The target is an NADH:ubiquinone oxidoreductase 30kDa subunit domain-containing protein from the TACK group.

Target sequence: MRELAERVASELGGESGESPGFAWVRVPPEKMLEAARMIREAGLEHVKAVTAIDRPEEGEIEVVYHASSYEPGRRGVLALRTSVPRDDPRLPSLVGVWPSAEYMEREQWEMLGVVFEGHPRLERLLLPEDFEGVHPLRKDYEVRTA

Starting binder sequence: GRSLLFLELLNLLDHMLSELGRDDSPGFLVRLRRRGDRIVVQMYLGDDVHVWTFDSKDHPDAYEIIQQAVIDRILEDQ

Modelled complex:
Amino acid sequence: MRELAERVASELGGESGESPGFAWVRVPPEKMLEAARMIREAGLEHVKAVTAIDRPEEGEIEVVYHASSYEPGRRGVLALRTSVPRDDPRLPSLVGVWPSAEYMEREQWEMLGVVFEGHPRLERLLLPEDFEGVHPLRKDYEVRTA
Amino acid sequence: GRSLLFLELLNLLDHMLSELGRDDSPGFLVRLRRRGDRIVVQMYLGDDVHVWTFDSKDHPDAYEIIQQAVIDRILEDQ
């Protein structure tokens, strides 16, 4: 995973590193789709998690995709990261590369208002019973134990 | 089952945050939300808000992903 992160960073003008457990690569938002394609072509065909981090002091929202493979004998996670301005938080949707990201991206839109341009199914954000119709980035939801 | 996943994740997050935030009373708030087969975790770490979305089948990785984010946040503070 480290070598893949370094290659993506080198080719796309990003940076890479390794935290305990995960290699990561960070690219500008406009390079996220190209980075995702490189990562998928390297054999990471799934996204296990989409994360958004609201950082008010930096005026940014960071978005992270945790890419992986389900192939037996090849396990590992690569974190693909970018940051977008908090007052206009948008990036291209990666659903075209990782279909499993569709609902995960939608949840981030519902929770933090991150716009995933070209996302096929943002209509749920208009459901009045679940939300107020304004994106409450700080609104808490109850924990369900079912 | 699924209830065990939620309880295990909650317990591990509580333990981890207790170890890391014991010296100051930071406003930790962890909320877990289940939406079908997805798990949504919302956590306040200082002024930052982290939101994770996982497939429930990926629960072994969920803990490590969240733990790493907490560690990274602590290192950013020094």
């Amino acid at each position: 995973m480290r070598e893949l992160a370094e290659r993506v960073a080198s080719e796309l003008g990003g940076e890479s590193g390794e935290s305990p457990g995960f290699a990561w690569v960070r690219v500008p938002p406009e390079k996220m789709l190209e980075a995702a394609r490189m990562i998928r072509e390297a054999g990471l065909e799934h996204v296990k998690a989409v994360t958004a981090i609201d950082r008010p002091e930096e005026g940014e929202i960071e978005v992270v995709y945790h890419a992986s493979s389900y192939e037996p004998g090849r396990r590992g996670v690569l974190a693909l990261r970018t940051s977008v301005p908090r007052d206009d938080p948008r990036l291209p949707s990666l659903v075209g590369v990782w279909p499993s990201a569709e609902y995960m991206e939608r949840e981030q839109w519902e929770m933090l208002g991150v716009v995933f341009e070209g996302h096929p199914r943002l209509e749920r954000l208009l459901l009045p019973e679940d939300f107020e119709g304004v994106h409450p980035l700080r609104k808490d939801y109850e924990v369900r134990t079912a | 089952g699924r209830s065990l996943l939620f309880l295990e994740l909650l317990n591990l997050l509580d333990h981890m945050l207790s170890e890391l935030g014991r010296d100051d009373s930071p406003g930790f708030l962890v909320r877990l939300r289940r939406r079908g087969d997805r798990i949504v975790v919302q956590m306040y770490l200082g002024d930052d808000v982290h939101v994770w979305t996982f497939d429930s089948k990926d629960h072994p990785d969920a803990y490590e992903i969240i733990q790493q984010a907490v560690i990274d946040r602590i290192l950013e503070d020094q």

All structures and binding outcomes here are computed, not measured.

## Variant 1

After mutating the binder's Asp47 to Lys and Trp52 to Phe, how well does it bind?

Result: Probably better than before. Asp47 sits in a loop near the target's Glu57, and lysine turns that like-charge pairing into a salt bridge, a plausible gain. Phe52, like tryptophan, rests on target Thr51. This variant becomes the template, the best design so far.

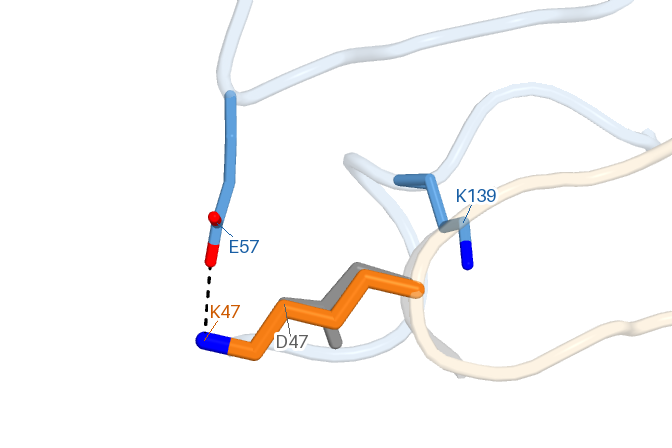
Asp47 to Lys near target Glu57 and Lys139, with the old side chain gray, the new orange and target residues blue. Throughout, dashed lines are the polar contacts of just the one model drawn; the description keeps to bonds found in a majority of the models.

## Variant 2

Are Val49 to Thr, His50 to Ile and Thr53 to Val predicted to strengthen or weaken binding?

Result: Predicted to strengthen it, so all are kept. They lie in the binder's third strand, which retains its backbone pairing with the target. Val53 trades a hydrogen bond to target Gln108 for packing. Ile50 replaces histidine against target Ile53, perhaps a better nonpolar match.

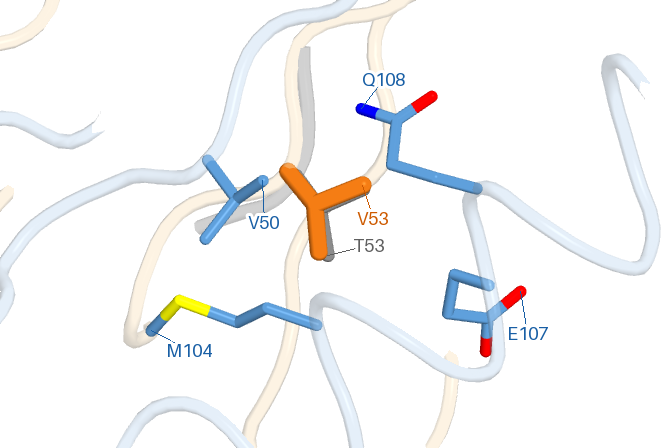
Thr53 to Val beside target Val50, Met104, Glu107 and Gln108.

## Variant 3

Is there any binding benefit from Val51 to Ser and Phe52 to Gly?

Result: None; they are a large predicted liability, leaving no reliable docking. The template's Val51 nestles against target Gln108, Met111 and Leu112. Serine offers little nonpolar surface, and glycine may loosen the strand.

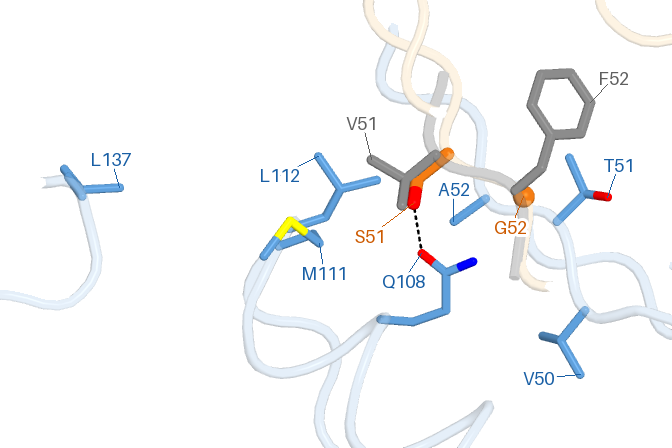
Val51 to Ser and Phe52 to Gly near target Thr51, Met111 and Leu112.

## Variant 4

Would ordering Phe54 to Ile, Gln68 to Ile and Glu76 to Gln give us a better binder?

Result: No, a far worse one is predicted, with uncertain placement. In the template, Phe54 covers target Ala49, Gln68 meets target Ser19 and Pro20, and Glu76 pairs with target Arg55. Disturbing any of these could be responsible.

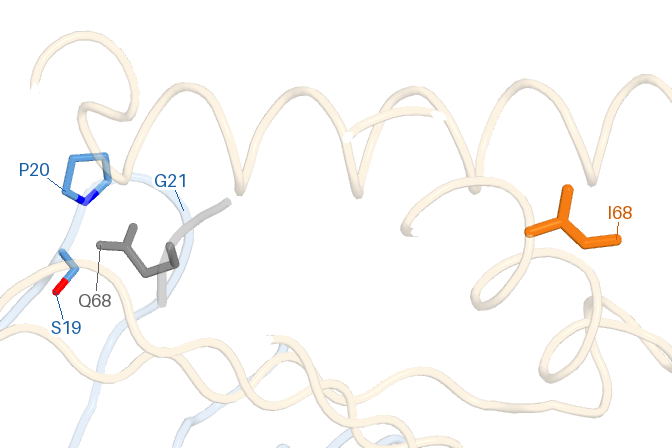
Gln68 to Ile, overlaid on the template's pose, near target Ser19, Pro20 and Gly21.

## Variant 5

Should Ala69 to Thr with Asp72 to Glu count as a downgrade or an upgrade?

Result: A predicted upgrade, and the new template. Both sit in the binder's second helix, and the pose shifts. Glu72 keeps the salt bridge to target Arg81 and adds a hydrogen bond to target Ser19, probably through its longer reach. Thr69 grazes target Ile53 and His66, where alanine had no lasting contact.

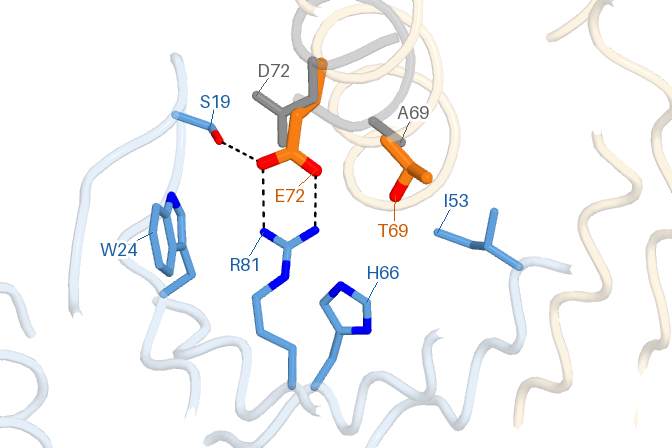
Asp72 to Glu and Ala69 to Thr near target Ser19, Ile53, His66 and Arg81.

## Variant 6

After Leu4 to Ile, Val40 to Thr and His59 to Asp, how well does the binder bind?

Result: Probably better, and all three carry forward. In the second strand, Thr40 hydrogen-bonds to target Glu107, which valine only brushed. The loop's Asp59 gains a salt bridge to target Lys48, while Ile4 stays off the interface. Both polar gains may help, though the pose also moves and binder Arg38 loses a salt bridge.

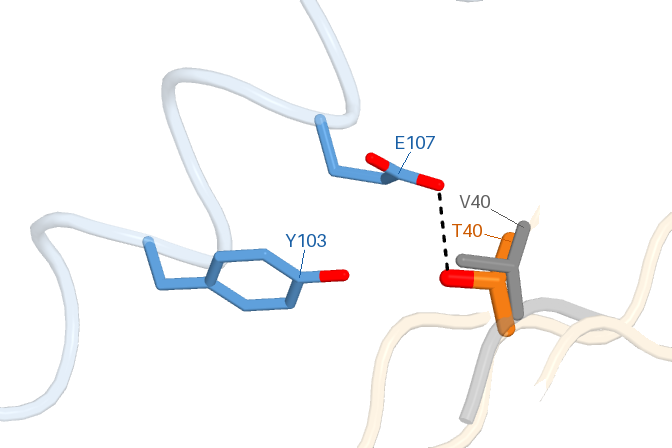
Val40 to Thr beside target Tyr103 and Glu107.

## Variant 7

Are Arg38 to His, Gln68 to Val and Leu75 to Arg predicted to strengthen or weaken binding?

Result: Predicted to weaken it greatly, with no dependable pose. The template's Arg38 leans on target Tyr103, and its Gln68 hydrogen-bonds to target Ser19 and touches target Phe22. Valine cannot make that side-chain bond. Leu75 has no regular target partner.

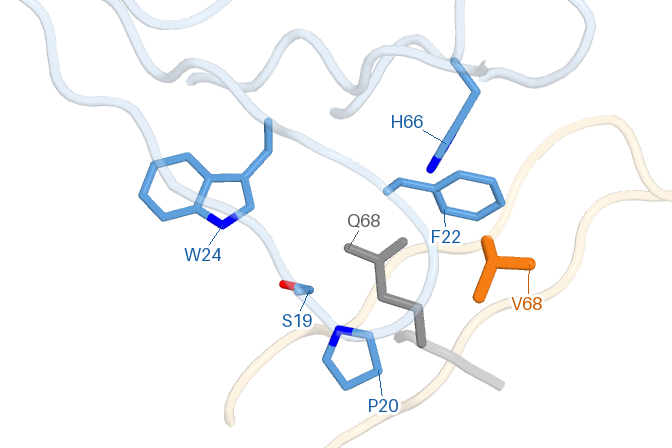
Gln68 to Val, overlaid on the template's pose, near target Ser19 and Phe22.

## Variant 8

Do Phe52 to Tyr, Glu64 to Gln and Thr69 to Ile bring any binding benefit?

Result: None; they are a predicted liability. Tyr52 adds contact with target Ala49, Gln64 stays on target Phe22, and Ile69 moves from target Ile53 to Thr51 and His66. The shifted pose separates binder Asp55 from target His46 and Lys48, which may outweigh the gains.

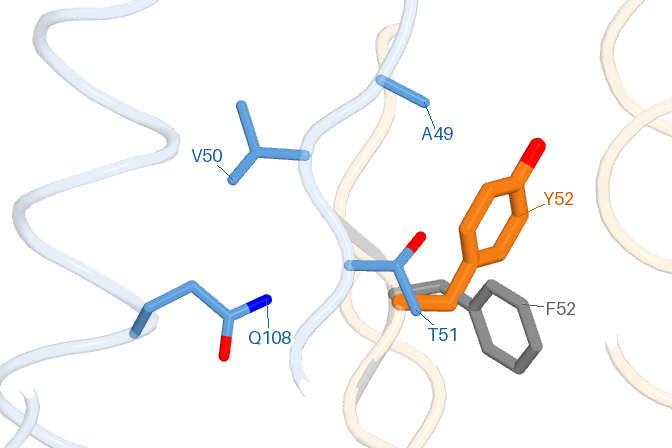
Phe52 to Tyr near target Ala49, Val50 and Thr51.

## Variant 9

Would ordering Phe28 to Leu and Gln68 to Val give us a better binder?

Result: No, a much worse one is expected, without a trustworthy pose. Phe28 makes no lasting target contact, so suspicion falls on position 68, although a folding effect remains possible.

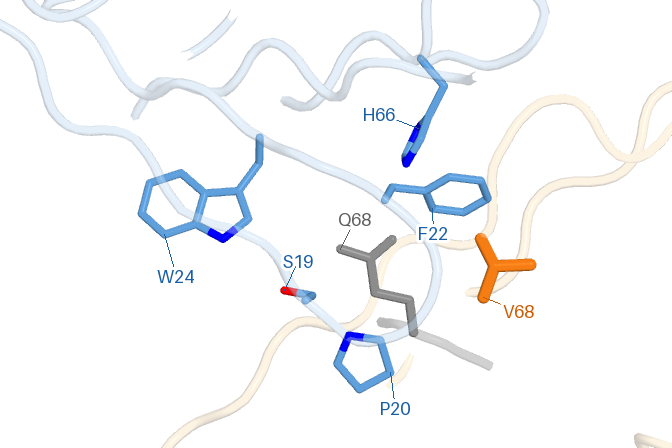
Gln68 to Val, overlaid on the template's pose, near target Ser19, Pro20 and Phe22.

## Variant 10

Is Leu7 to Tyr with Gly46 to Ala and Val51 to Ala a downgrade or an upgrade?

Result: A steep predicted downgrade, with unresolved docking. Of the three, only Val51 steadily touches the target. Alanine is nonpolar but probably too small to fill the space beside target Met111 and Leu112.

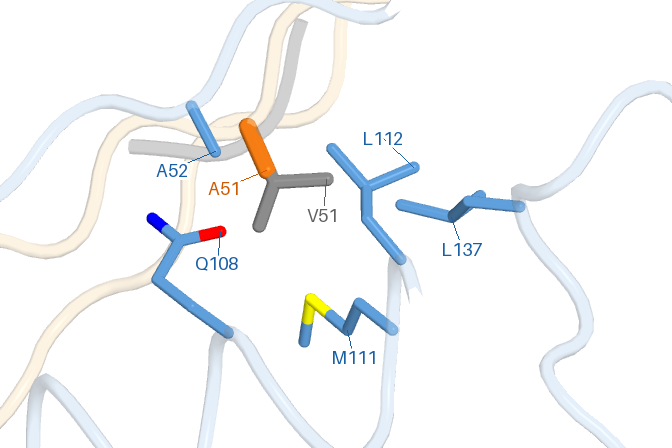
Val51 to Ala near target Gln108, Met111 and Leu112.

## Variant 11

After Leu17 to Ile, Gly27 to Glu and Leu29 to Gly, how well does the binder bind?

Result: Probably better, making this the template. None of these positions holds a target contact before or after. The pose adjusts and binder Arg33 reaches target Met111, but the contacts do not clearly explain the gain.

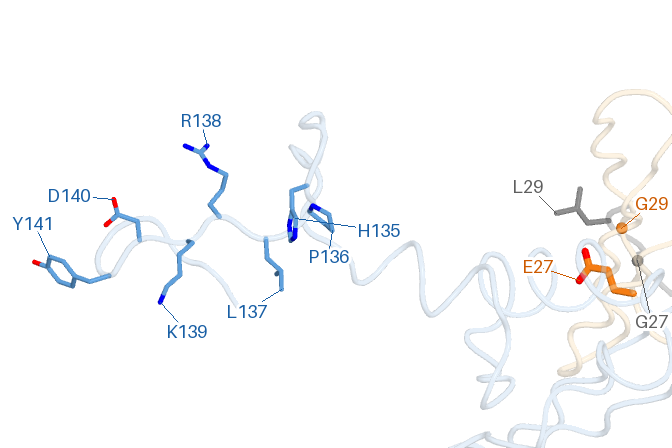
Leu29 to Gly and Gly27 to Glu, with target His135 through Tyr141.

## Variant 12

Are His15 to Arg, Ser25 to Gly and Gln68 to Val predicted to strengthen or weaken binding?

Result: Predicted to weaken it sharply. Positions 15 and 25 remain off the interface, while Val68 loses glutamine's contact with target Phe22. The binder shifts, and its Val53 leaves target Tyr103 and Gln108.

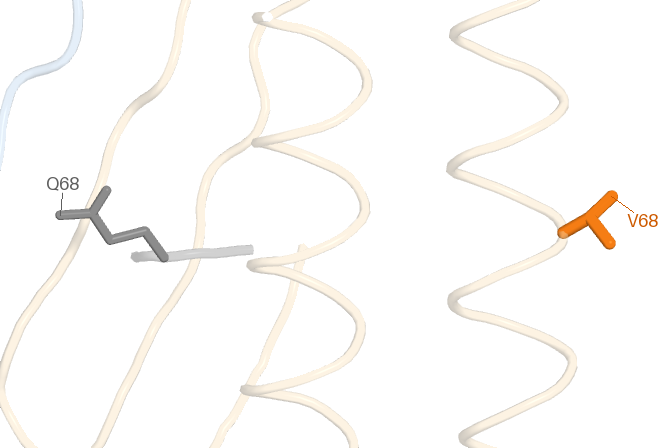
Gln68 to Val, with the template overlaid on the new pose and no target residue close enough to draw.

## Variant 13

Is there any binding benefit from Arg38 to His and Gln68 to Val?

Result: None; the predicted cost is large and the placement unreliable. Shorter side chains may fail to reach target Tyr103 and Phe22, respectively.

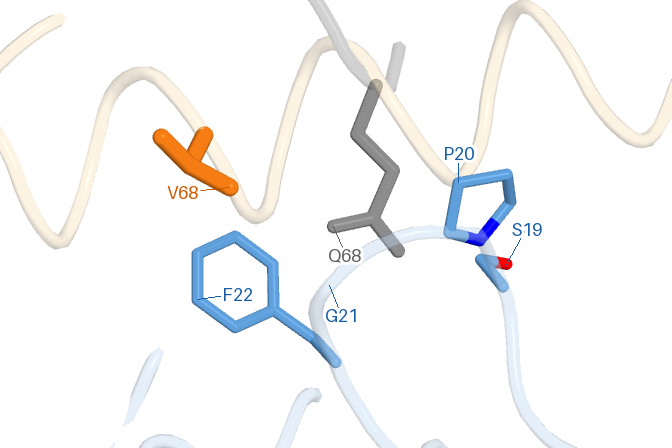
Gln68 to Val, overlaid on the template's pose, near target Ser19 through Phe22.

## Variant 14

Would ordering Arg38 to His, Glu64 to Pro and Gln68 to Val give us a better binder?

Result: No, a far worse one is predicted, again without credible docking. The template's Glu64 also rests on target Phe22. Proline could distort the helix, but the other two mutations fare badly without it.

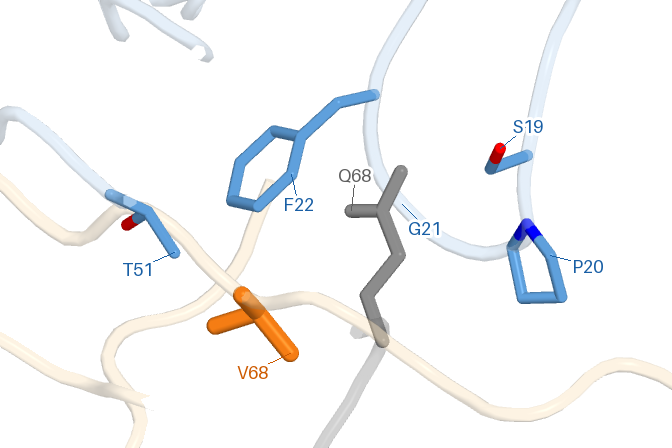
Gln68 to Val, overlaid on the template's pose, near target Pro20, Phe22 and Thr51.

## Variant 15

Is Val51 to Thr with Phe54 to Tyr and Glu64 to Lys a downgrade or an upgrade?

Result: A large predicted downgrade. Thr51 keeps the backbone bonds but loses target Met111 and Leu112, suggesting that polarity is unwelcome even at valine's size. Tyr54 adds a hydrogen bond with target Tyr103, but Lys64 leaves target Phe22 and binder Asp55 releases target Lys48.

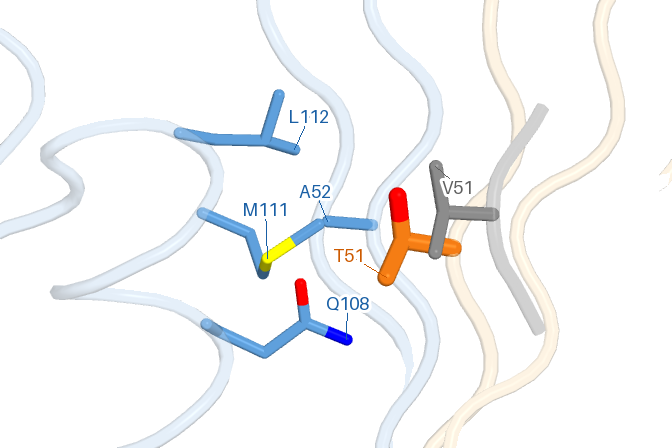
Val51 to Thr near target Gln108, Met111 and Leu112.

## Variant 16

After Arg38 to Met, Val53 to His and Gln68 to Tyr, how well does the binder bind?

Result: Probably less well. Met38 retains target Tyr103, and Tyr68 extends from target Phe22 to Pro20 and Gly21. However, His53 loses target Tyr103 and Gln108, and binder Val51 loses target Met111. Histidine may fit poorly against this target helix.

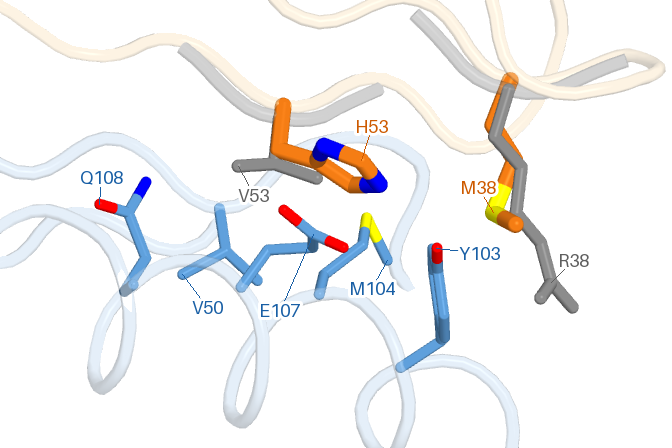
Val53 to His and Arg38 to Met near target Tyr103, Met104, Glu107 and Gln108.

## What the target wants

Variant 11 is the overall best, predicted to bind far better than the start.

Its sequence: GRSILFLELLNLLDHMISELGRDDSPEFGVRLRRRGDRITVQMYLGKDTIVFVFDSKDDPDAYEIIQQTVIERILEDQ

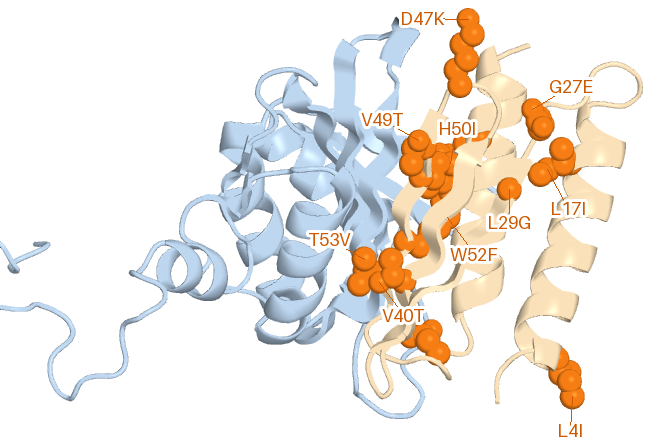
The whole final complex, with the target pale blue, the binder pale orange and changed side chains as orange spheres.

The predictions favor a binder strand whose residues 49, 51 and 53 pair through the backbone with target Asp54, Ala52 and Val50. Valines at 51 and 53 fit against the target helix spanning Tyr103 to Leu112, while binder Ile50, Phe52 and Phe54 cover the target strand.

Around this core, they favor complementary polar groups: binder Lys47 for target Glu57; binder Arg33, Arg35 and Thr40 for target Glu107; binder Asp59 and Asp61 for target Lys48; and binder Glu72 and Glu76 for target Arg81 and Arg55. Binder Glu64 and Gln68 lie against target Phe22.

They disfavor small or polar residues at binder position 51, glycine within the pairing strand, and valine or isoleucine at 68. Every variant combines mutations, so these individual preferences remain inferences.